Mutating an antibody Fv against a GreA/GreB domain protein

The target is a gammaproteobacterial protein containing a transcription elongation factor GreA/GreB C-terminal domain, possibly only one domain of it: MVDPSKLNFQGKVVFGTLVDLWEEAGDREVTYQIVGELEADIDQGLISHNSPIAKAIIGKSAGDEIEFTGPDGARRYEILAVRTTPADTGSPNN

The starting binder is an antibody Fv: VH: QVQLQQSGPELVRPGVSVKISCKGSGYTFTDALMHWVKQSHAESLEWIGVIYIGKRAINYNQKFKDKATMTVDISSSTAYLELARLTSEDSAIYYCARRRSPTSTIDYWGQGTLVTVSS VL: DIVMTQTPKFLLVSAGDKVTITCKASQSVLDSLTWYQQKPGQSPKLLIYYASSRYTGVPDRFTGSGYGTDFTFTISTVQAEDLAVYFCQQNRQNPYTFGGGTKVEIK

Backbone model:
């Protein structure tokens, strides 16, 4: 049985985590925070937990590779790191 | 001990190119990333780009895409920055800077290479 | 480009004073903000990464905080050896831009 207070903080992507990704199509890294639909704003690095990319990465860990079909074909990512905010930063998505 | 040893100062005429080297030691070169940074004045740092050595991917600041070319020689653990068609605006100190892994930030800088473009 | 506005540009302080430097990003960089110290004649050195994480060997008097667009760097009790230019850098979006620097001098 895992720690019942914070099951998601053993390096898995969950709601509210910061995720560093390698985006194969662009040969670049990107960082997103998984948030609710009302907070989503991709230009600010905030992706909805209901978005295709968020659904593909939730439950995954650093080192995992992700593929999903987007409107322009297959999209491939590698999860580089999963981070929480360091302490109480007053994150807009608490 | 991590070391980034850059090539020595360059004094050049306008219009030529220069190639700066940065030899990394004390770490696994291919696990890391190499950034290049231009310092024109004490308060002016500009990011030139990064090379993801293990992934063989290169990301440039668009401002420098026609000026700078970043390459690596993995067998010698050496990164290179080539600056083309130099003008006086290219006179600066150029740093290589290591990022230990994609999940970190720049943690070690070379000593800098002074490039002076004389008229 | 994400513009990093760093203030103040210059501080003249006495040993033992508290130094506070801010960086404001023109759009969110999440926690992807780094603070560097560059002493005269030296290369920059990493102090703080991910907004608030202190790099190994960095004294406790150096702290960072913030998230999103507003970031603060503090030296709690400045020492003579802290004379340097301090820079922030965002690492969320290419180009990874620097702030304009803050020169700290000790009288």
């Amino acid at each position: 049985m895992v720690d019942p207070s914070k099951l998601n903080f053993q390096g898995k992507v969950v709601f509210g985590t910061l995720v560093d990704l390698w985006e194969e199509a662009g040969d670049r890294e990107v960082t997103y925070q998984i948030v609710g639909e009302l907070e989503a704003d991709i230009d600010q690095g905030l992706i909805s937990h209901n978005s295709p990319i968020a659904k593909a990465i939730i439950g995954k860990s650093a080192g995992d590779e992700i593929e999903f079909t987007g409107p322009d074909g297959a999209r491939r990512y590698e999860i580089l790191a999963v981070r929480t905010t360091p302490a109480d930063t007053g994150s807009p998505n608490n | 001990q991590v070391q980034l040893q850059q090539s020595g100062p360059e004094l050049v005429r306008p219009g030529v190119s220069v190639k700066i080297s940065c030899k990394g030691s004390g770490y696994t070169f291919t696990d890391a990333l190499m950034h290049w940074v231009k310092q024109s004045h004490a308060e002016s740092l500009e990011w030139i780009g990064v090379i993801y050595i293990g992934k063989r991917a290169i990301n440039y600041n668009q401002k420098f895409k026609d000026k700078a070319t970043m390459t690596v020689d993995i067998s010698s653990s050496t990164a290179y920055l080539e600056l083309a068609r130099l003008t006086s605006e290219d006179s600066a100190i150029y740093y290589c800077a290591r990022r230990r892994s994609p999940t970190s930030t720049i943690d070690y800088w070379g000593q800098g290479t002074l490039v002076t473009v004389s008229s | 480009d994400i513009v990093m506005t760093q203030t103040p540009k210059f501080l003249l302080v006495s040993a033992g004073d508290k130094v506070t430097i801010t960086c404001k990003a023109s759009q969110s960089v999440l926690d992807s903000l780094t603070w560097y110290q560059q002493k005269p004649g030296q290369s920059p050195k990493l102090l703080i990464y991910y907004a608030s994480s202190r790099y190994t060997g960095v004294p406790d008097r150096f702290t960072g905080s913030g998230y999103g667009t507003d970031f603060t760097f503090t030296i709690s009790t400045v020492q003579a050896e802290d004379l340097a230019v301090y820079f922030c850098q965002q690492n969320r979006q290419n180009p990874y831009t620097f702030g304009g620097g803050t020169k700290v001098e000790i009288k």

Binder residues are marked HC (heavy chain) or LC (light chain) and numbered sequentially along each chain; unmarked residues are the target's. All structures and outcomes here are computed predictions, and none is a binding measurement.

The site is largely a surface of strands. At the start, the heavy chain covers Trp22, Asp27, Arg28, Glu29 and Glu78, while the light chain covers Leu18, Thr31, Tyr32, Gln33, Arg83, Thr85 and the helical Asp43 and Gln44. Each variant is compared with the baseline, the best design so far.

Problem. HC Lys55, in CDR-H2, lies against Trp22 and forms a salt bridge with Glu78. What follows from mutating Lys55 to Arg?

Solution. The variant is more likely to bind, by the model, and becomes the baseline. Arginine keeps both contacts; its flat, charged guanidinium group may fit better between an aromatic ring and a carboxylate.

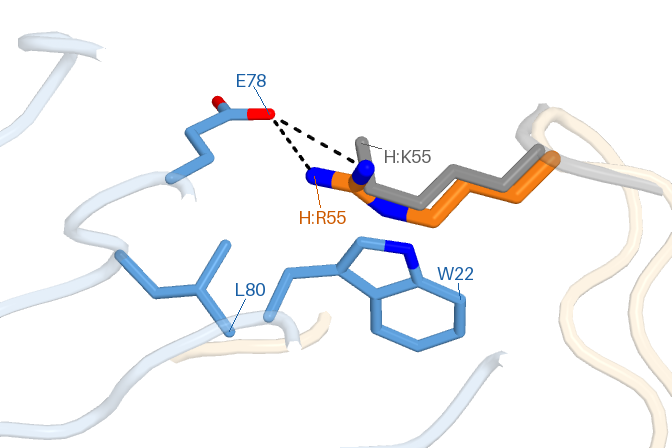
HC Lys55 to Arg near Trp22, Glu78 and Leu80, with the old side chain gray, the new one orange and target residues blue. In every panel, a dashed line is a polar contact in that particular model; the discussion ignores those that don't recur across predictions.

Problem. LC Tyr50, in CDR-L2, rests on Arg83. How does Tyr50 to Arg fare?

Solution. It brings a predicted loss and is dropped. The Fv docks differently, with the arginine pairing with Glu65 but pressed against the like-charged Arg76. In the original pose, it would probably repel Arg83.

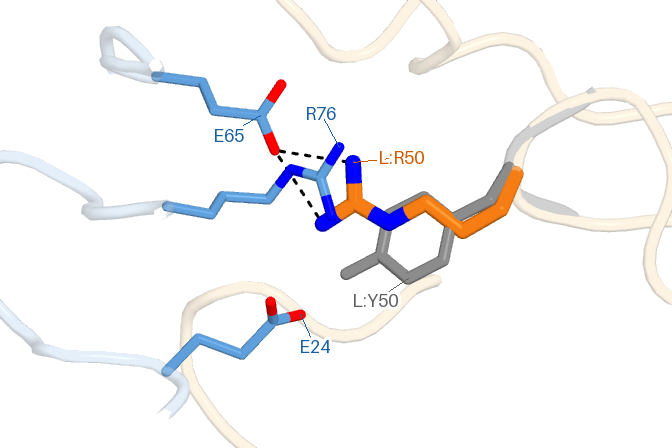
LC Tyr50 to Arg with Glu24, Glu65 and Arg76, the baseline overlaid on the variant's pose.

Problem. HC Leu33, in CDR-H1, only grazes Glu29. What does Leu33 to Ile do?

Solution. The prediction is essentially unchanged, so leucine stays. Isoleucine makes no lasting contact, suggesting that the original one matters little.

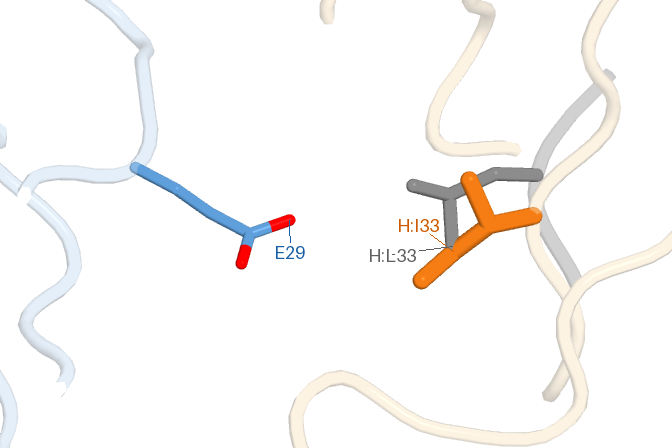
HC Leu33 to Ile beside Glu29.

Problem. LC Leu30, in CDR-L1, nestles against Leu18, Thr31 and Tyr32. What is the effect of Leu30 to Ile?

Solution. The predicted loss is large, and leucine is kept. Isoleucine still meets Leu18 and Thr31 but trades Tyr32 for Gly45. LC Asp31 also leaves Leu18, and LC Arg92 loses its hydrogen bond to the Asp43 backbone. Branching closer to the main chain probably shifts the loop and its neighbors.

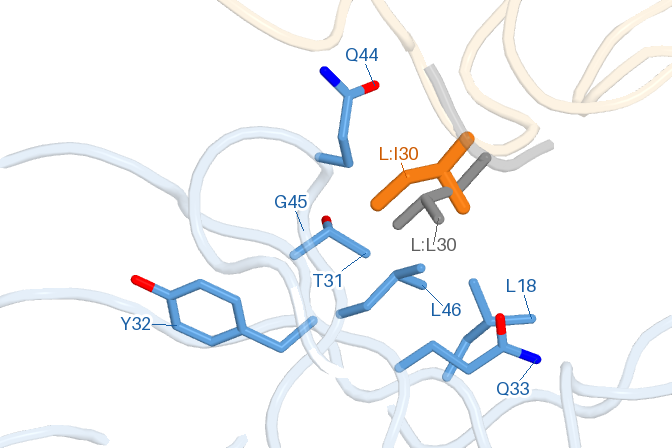
LC Leu30 to Ile among Leu18, Thr31, Tyr32 and Gly45.

Problem. HC Thr103, in CDR-H3, has no stable contact with the target. What happens with Thr103 to Tyr?

Solution. By the model, this variant is far less likely to bind, and it is discarded. Tyrosine hydrogen-bonds to Glu78 and leans on Leu80, but these new contacts do not explain the result. The ring may be too bulky for the loop to sit well.

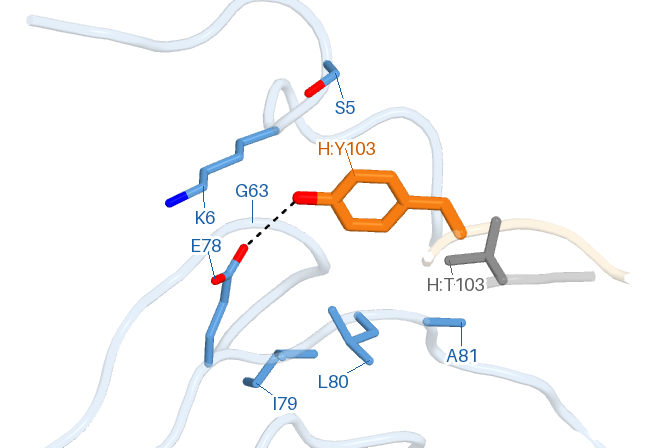
HC Thr103 to Tyr near Glu78, Ile79 and Leu80.

Problem. HC Leu33 sits just within reach of Glu29. What comes of Leu33 to Tyr?

Solution. There is no clear predicted gain or loss, and the baseline stands. Tyrosine also just brushes Glu29, so this position appears tolerant and peripheral.

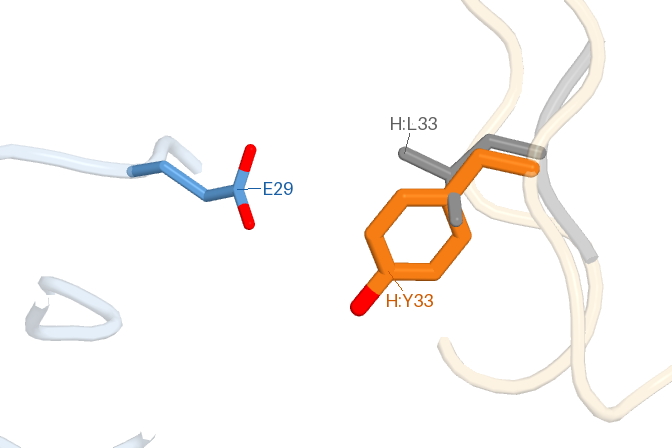
HC Leu33 to Tyr beside Glu29.

Problem. HC Arg55 contacts Trp22 and pairs with Glu78. How does Arg55 to Trp compare?

Solution. A large predicted loss leaves arginine in place. The model cannot position this variant with confidence, so its contacts are unknown. Tryptophan cannot form the salt bridge that lysine and arginine both make, which suggests that charge matters here.

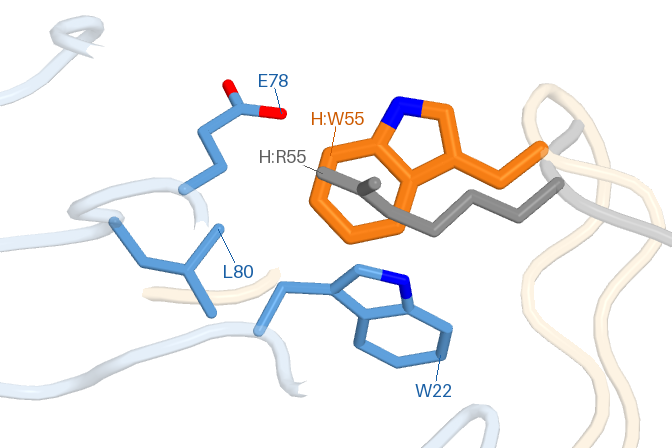
HC Arg55 to Trp with Trp22, Glu78 and Leu80.

Problem. HC Thr103 holds no steady contact in the baseline. What does Thr103 to Ala do?

Solution. This is a predicted gain, and the mutation is carried forward. Alanine tucks against Asp20 and Leu80, and its backbone hydrogen-bonds to Glu29. A side chain smaller than threonine or tyrosine apparently lets the loop settle onto the strands.

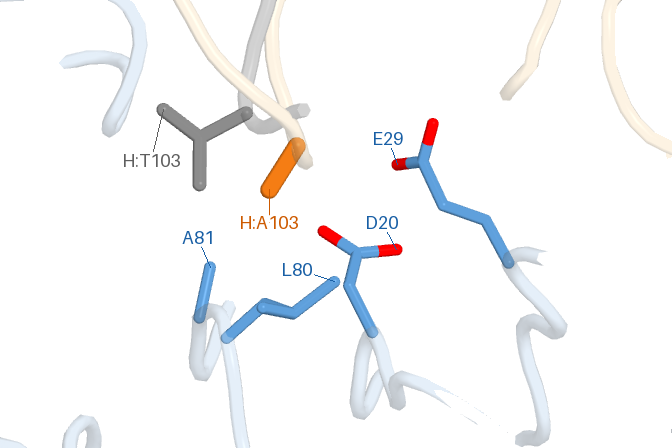
HC Thr103 to Ala near Asp20, Glu29 and Leu80.

Problem. HC Ser104, also in CDR-H3, makes no persistent target contact. What follows from Ser104 to Thr?

Solution. The variant is about as likely to bind, by the model, and serine remains. Threonine does not engage the target either, so its extra methyl group seems to add nothing.

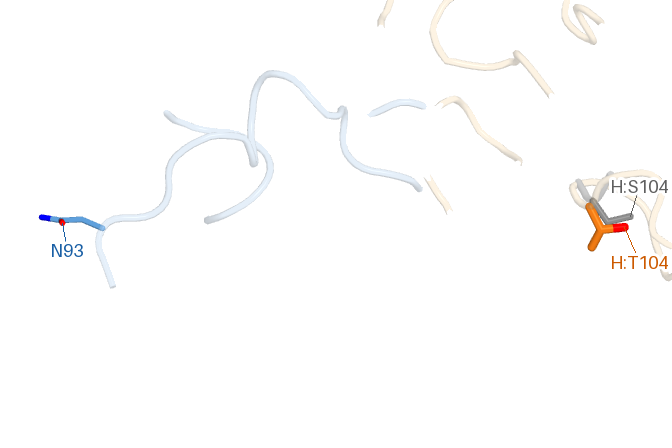
HC Ser104 to Thr, shown with Asn93.

Problem. LC Asp31, in CDR-L1, touches Leu18 and forms a salt bridge with Arg83. How does Asp31 to Arg fare?

Solution. The model finds it much less likely to bind, so aspartate stays. No reliable pose emerges. Reversing the charge presumably turns attraction to Arg83 into repulsion.

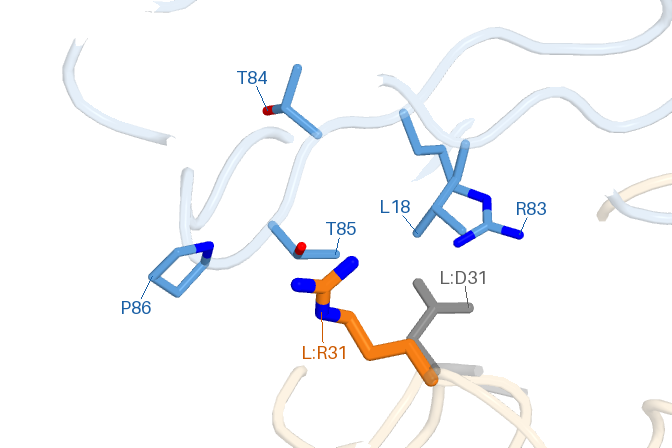
LC Asp31 to Arg near Leu18, Arg83 and Thr85, the variant overlaid on the baseline's pose.

Problem. LC Tyr49 is a framework residue with no stable target contact. What is the effect of Tyr49 to Phe?

Solution. Predicted binding holds about level, and tyrosine is retained. Phenylalanine likewise stays off the target, and the hydroxyl group appears dispensable.

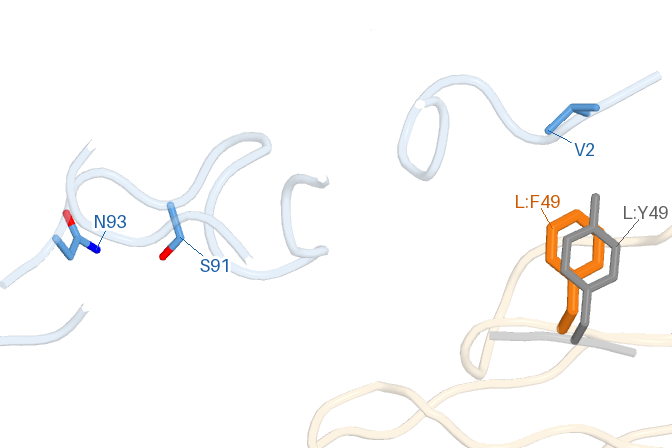
LC Tyr49 to Phe, shown with Val2, Ser91 and Asn93.

Problem. At the same position outside the contact surface, what happens with LC Tyr49 to His?

Solution. The result is a large predicted loss, and the variant is set aside. Histidine makes no steady contact itself, but LC Tyr67 comes away from Thr85 and LC Arg92 from Gln44. The smaller, more polar ring may support the nearby loops less well.

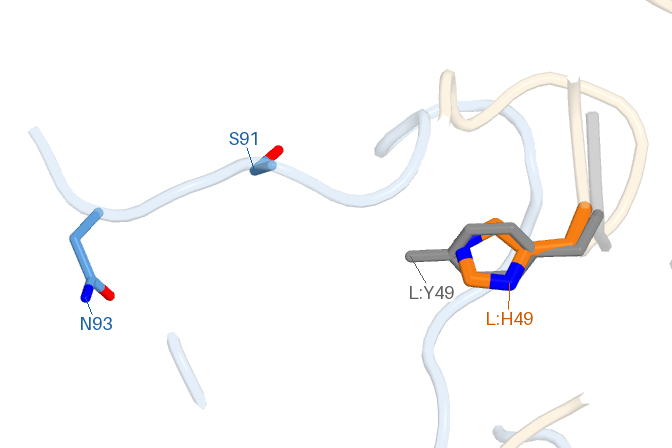
LC Tyr49 to His, shown with Ser91 and Asn93.

Problem. Starting again from the noncontacting LC Tyr49, what comes of Tyr49 to Asn?

Solution. This variant is less likely to bind, by the model, and is not kept. Asparagine stays clear of the target, while LC Tyr67 loses its packing on Leu18 and LC Arg92 on Gln44. A large, mostly nonpolar ring probably helps indirectly here, though the contacts do not show why histidine costs more.

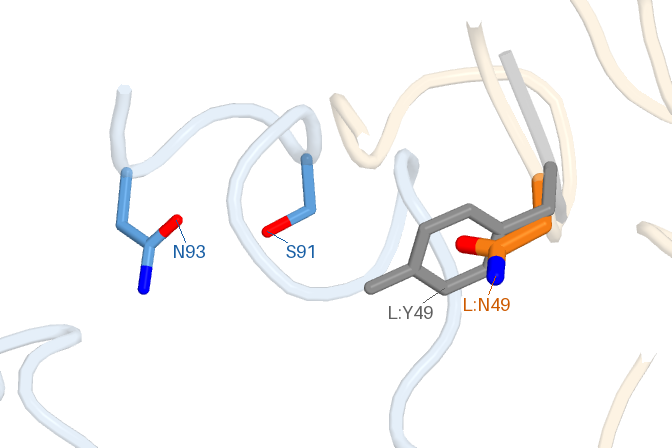
LC Tyr49 to Asn, shown with Ser91 and Asn93.

Problem. HC Asn59, in CDR-H2, hydrogen-bonds to the backbone of Asp27. What does Asn59 to Lys do?

Solution. The prediction hardly moves, so asparagine stays. Lysine bonds to the backbones of Gly26 and Asp27 and lies along Arg28. However, LC Ser28 loses its backbone hydrogen bond to Gln44, and LC Leu30 leaves Tyr32. The changes may cancel out.

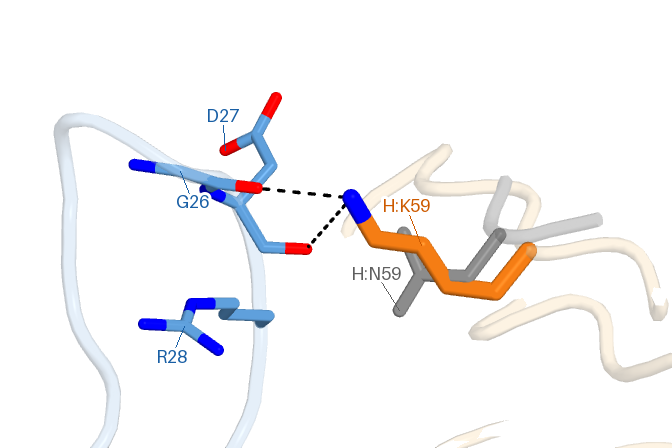
HC Asn59 to Lys near Gly26, Asp27 and Arg28.

Problem. HC Ala103 touches Asp20 and Leu80, with its backbone bonded to Glu29. How does Ala103 to Met compare?

Solution. Alanine is kept, as the predicted loss is large. The Fv takes a different pose, with methionine against Trp22, Glu24, Glu65, Arg76, Tyr77 and Glu78, and its backbone bonded to Glu78. Like tyrosine, it seems too big for the space that alanine fills.

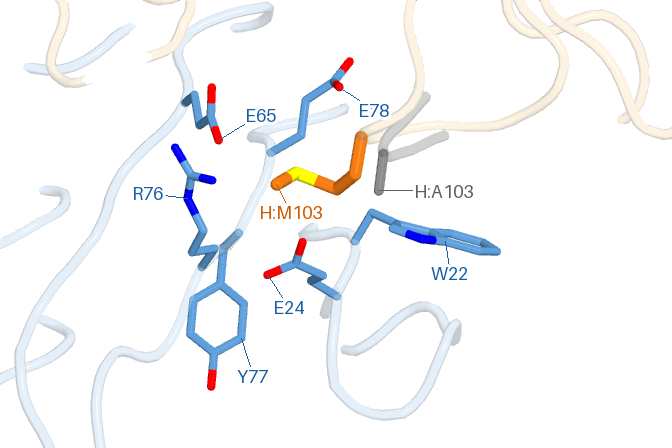
HC Ala103 to Met near Trp22, Arg76 and Glu78, the baseline overlaid on the variant's pose.

Problem. LC Ser32, in CDR-L1, makes only glancing contact with Arg83. What follows from Ser32 to Leu?

Solution. The variant is more likely to bind, by the model, and becomes the baseline. Leucine packs against Thr31, probably extending the nonpolar patch that LC Leu30 forms there.

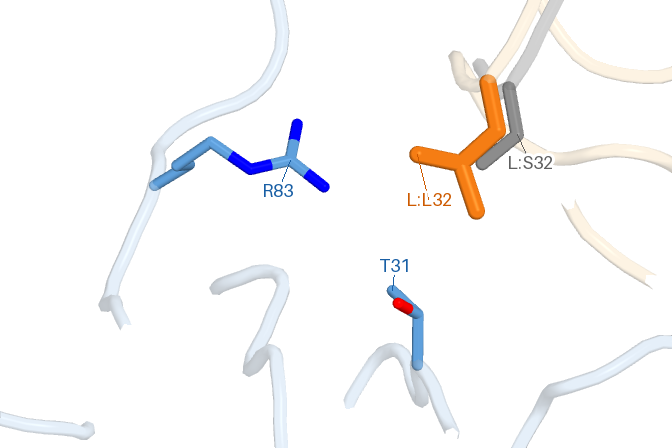
LC Ser32 to Leu near Thr31 and Arg83.

The best design combines HC Lys55 to Arg, HC Thr103 to Ala and LC Ser32 to Leu. It has a confidently modelled interface and is far more likely to bind than the start, by the model. Its sequence is: VH: QVQLQQSGPELVRPGVSVKISCKGSGYTFTDALMHWVKQSHAESLEWIGVIYIGRRAINYNQKFKDKATMTVDISSSTAYLELARLTSEDSAIYYCARRRSPASTIDYWGQGTLVTVSS VL: DIVMTQTPKFLLVSAGDKVTITCKASQSVLDLLTWYQQKPGQSPKLLIYYASSRYTGVPDRFTGSGYGTDFTFTISTVQAEDLAVYFCQQNRQNPYTFGGGTKVEIK

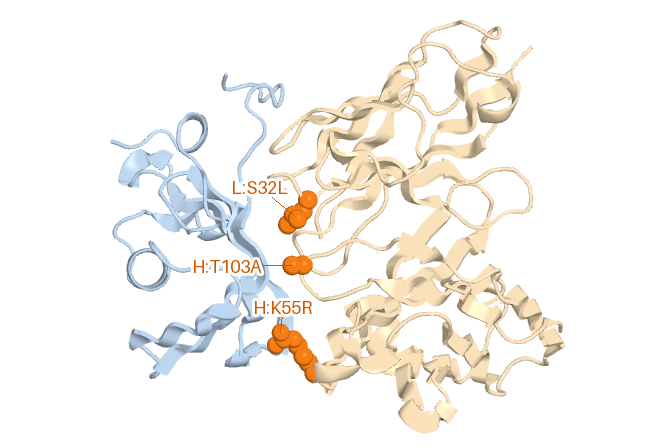
The final complex, with the target pale blue, the binder pale orange and the mutated side chains as orange spheres.

On the heavy chain, the predictions favor a positive residue at HC 55, preferably arginine, to meet Trp22 and Glu78. They favor a small side chain at HC 103, which sits against Asp20 and Leu80 while its backbone reaches Glu29. HC Tyr52 and HC Arg99 also hold Glu29, though neither is varied here. HC 33, 59 and 104 tolerate the substitutions tried, without predicted gain.

On the light chain, the predictions favor leucine at LC 30 and 32 over the Leu18 and Thr31 patch, with aspartate at LC 31 and tyrosine at LC 50 facing Arg83. Behind the interface, LC 49 does best with tyrosine or phenylalanine. The untested LC Ser28, LC Tyr67 and LC Arg92 add hydrogen bonds to Gln44, Gln33 and Asp43, respectively.

The changes to avoid, by the model, are positive charge facing Arg83, bulk at HC 103, tryptophan at HC 55, isoleucine at LC 30 and smaller polar residues at LC 49. A new contact alone does not ensure a predicted gain; this target appears to favor side chains that fit while preserving the contacts around them.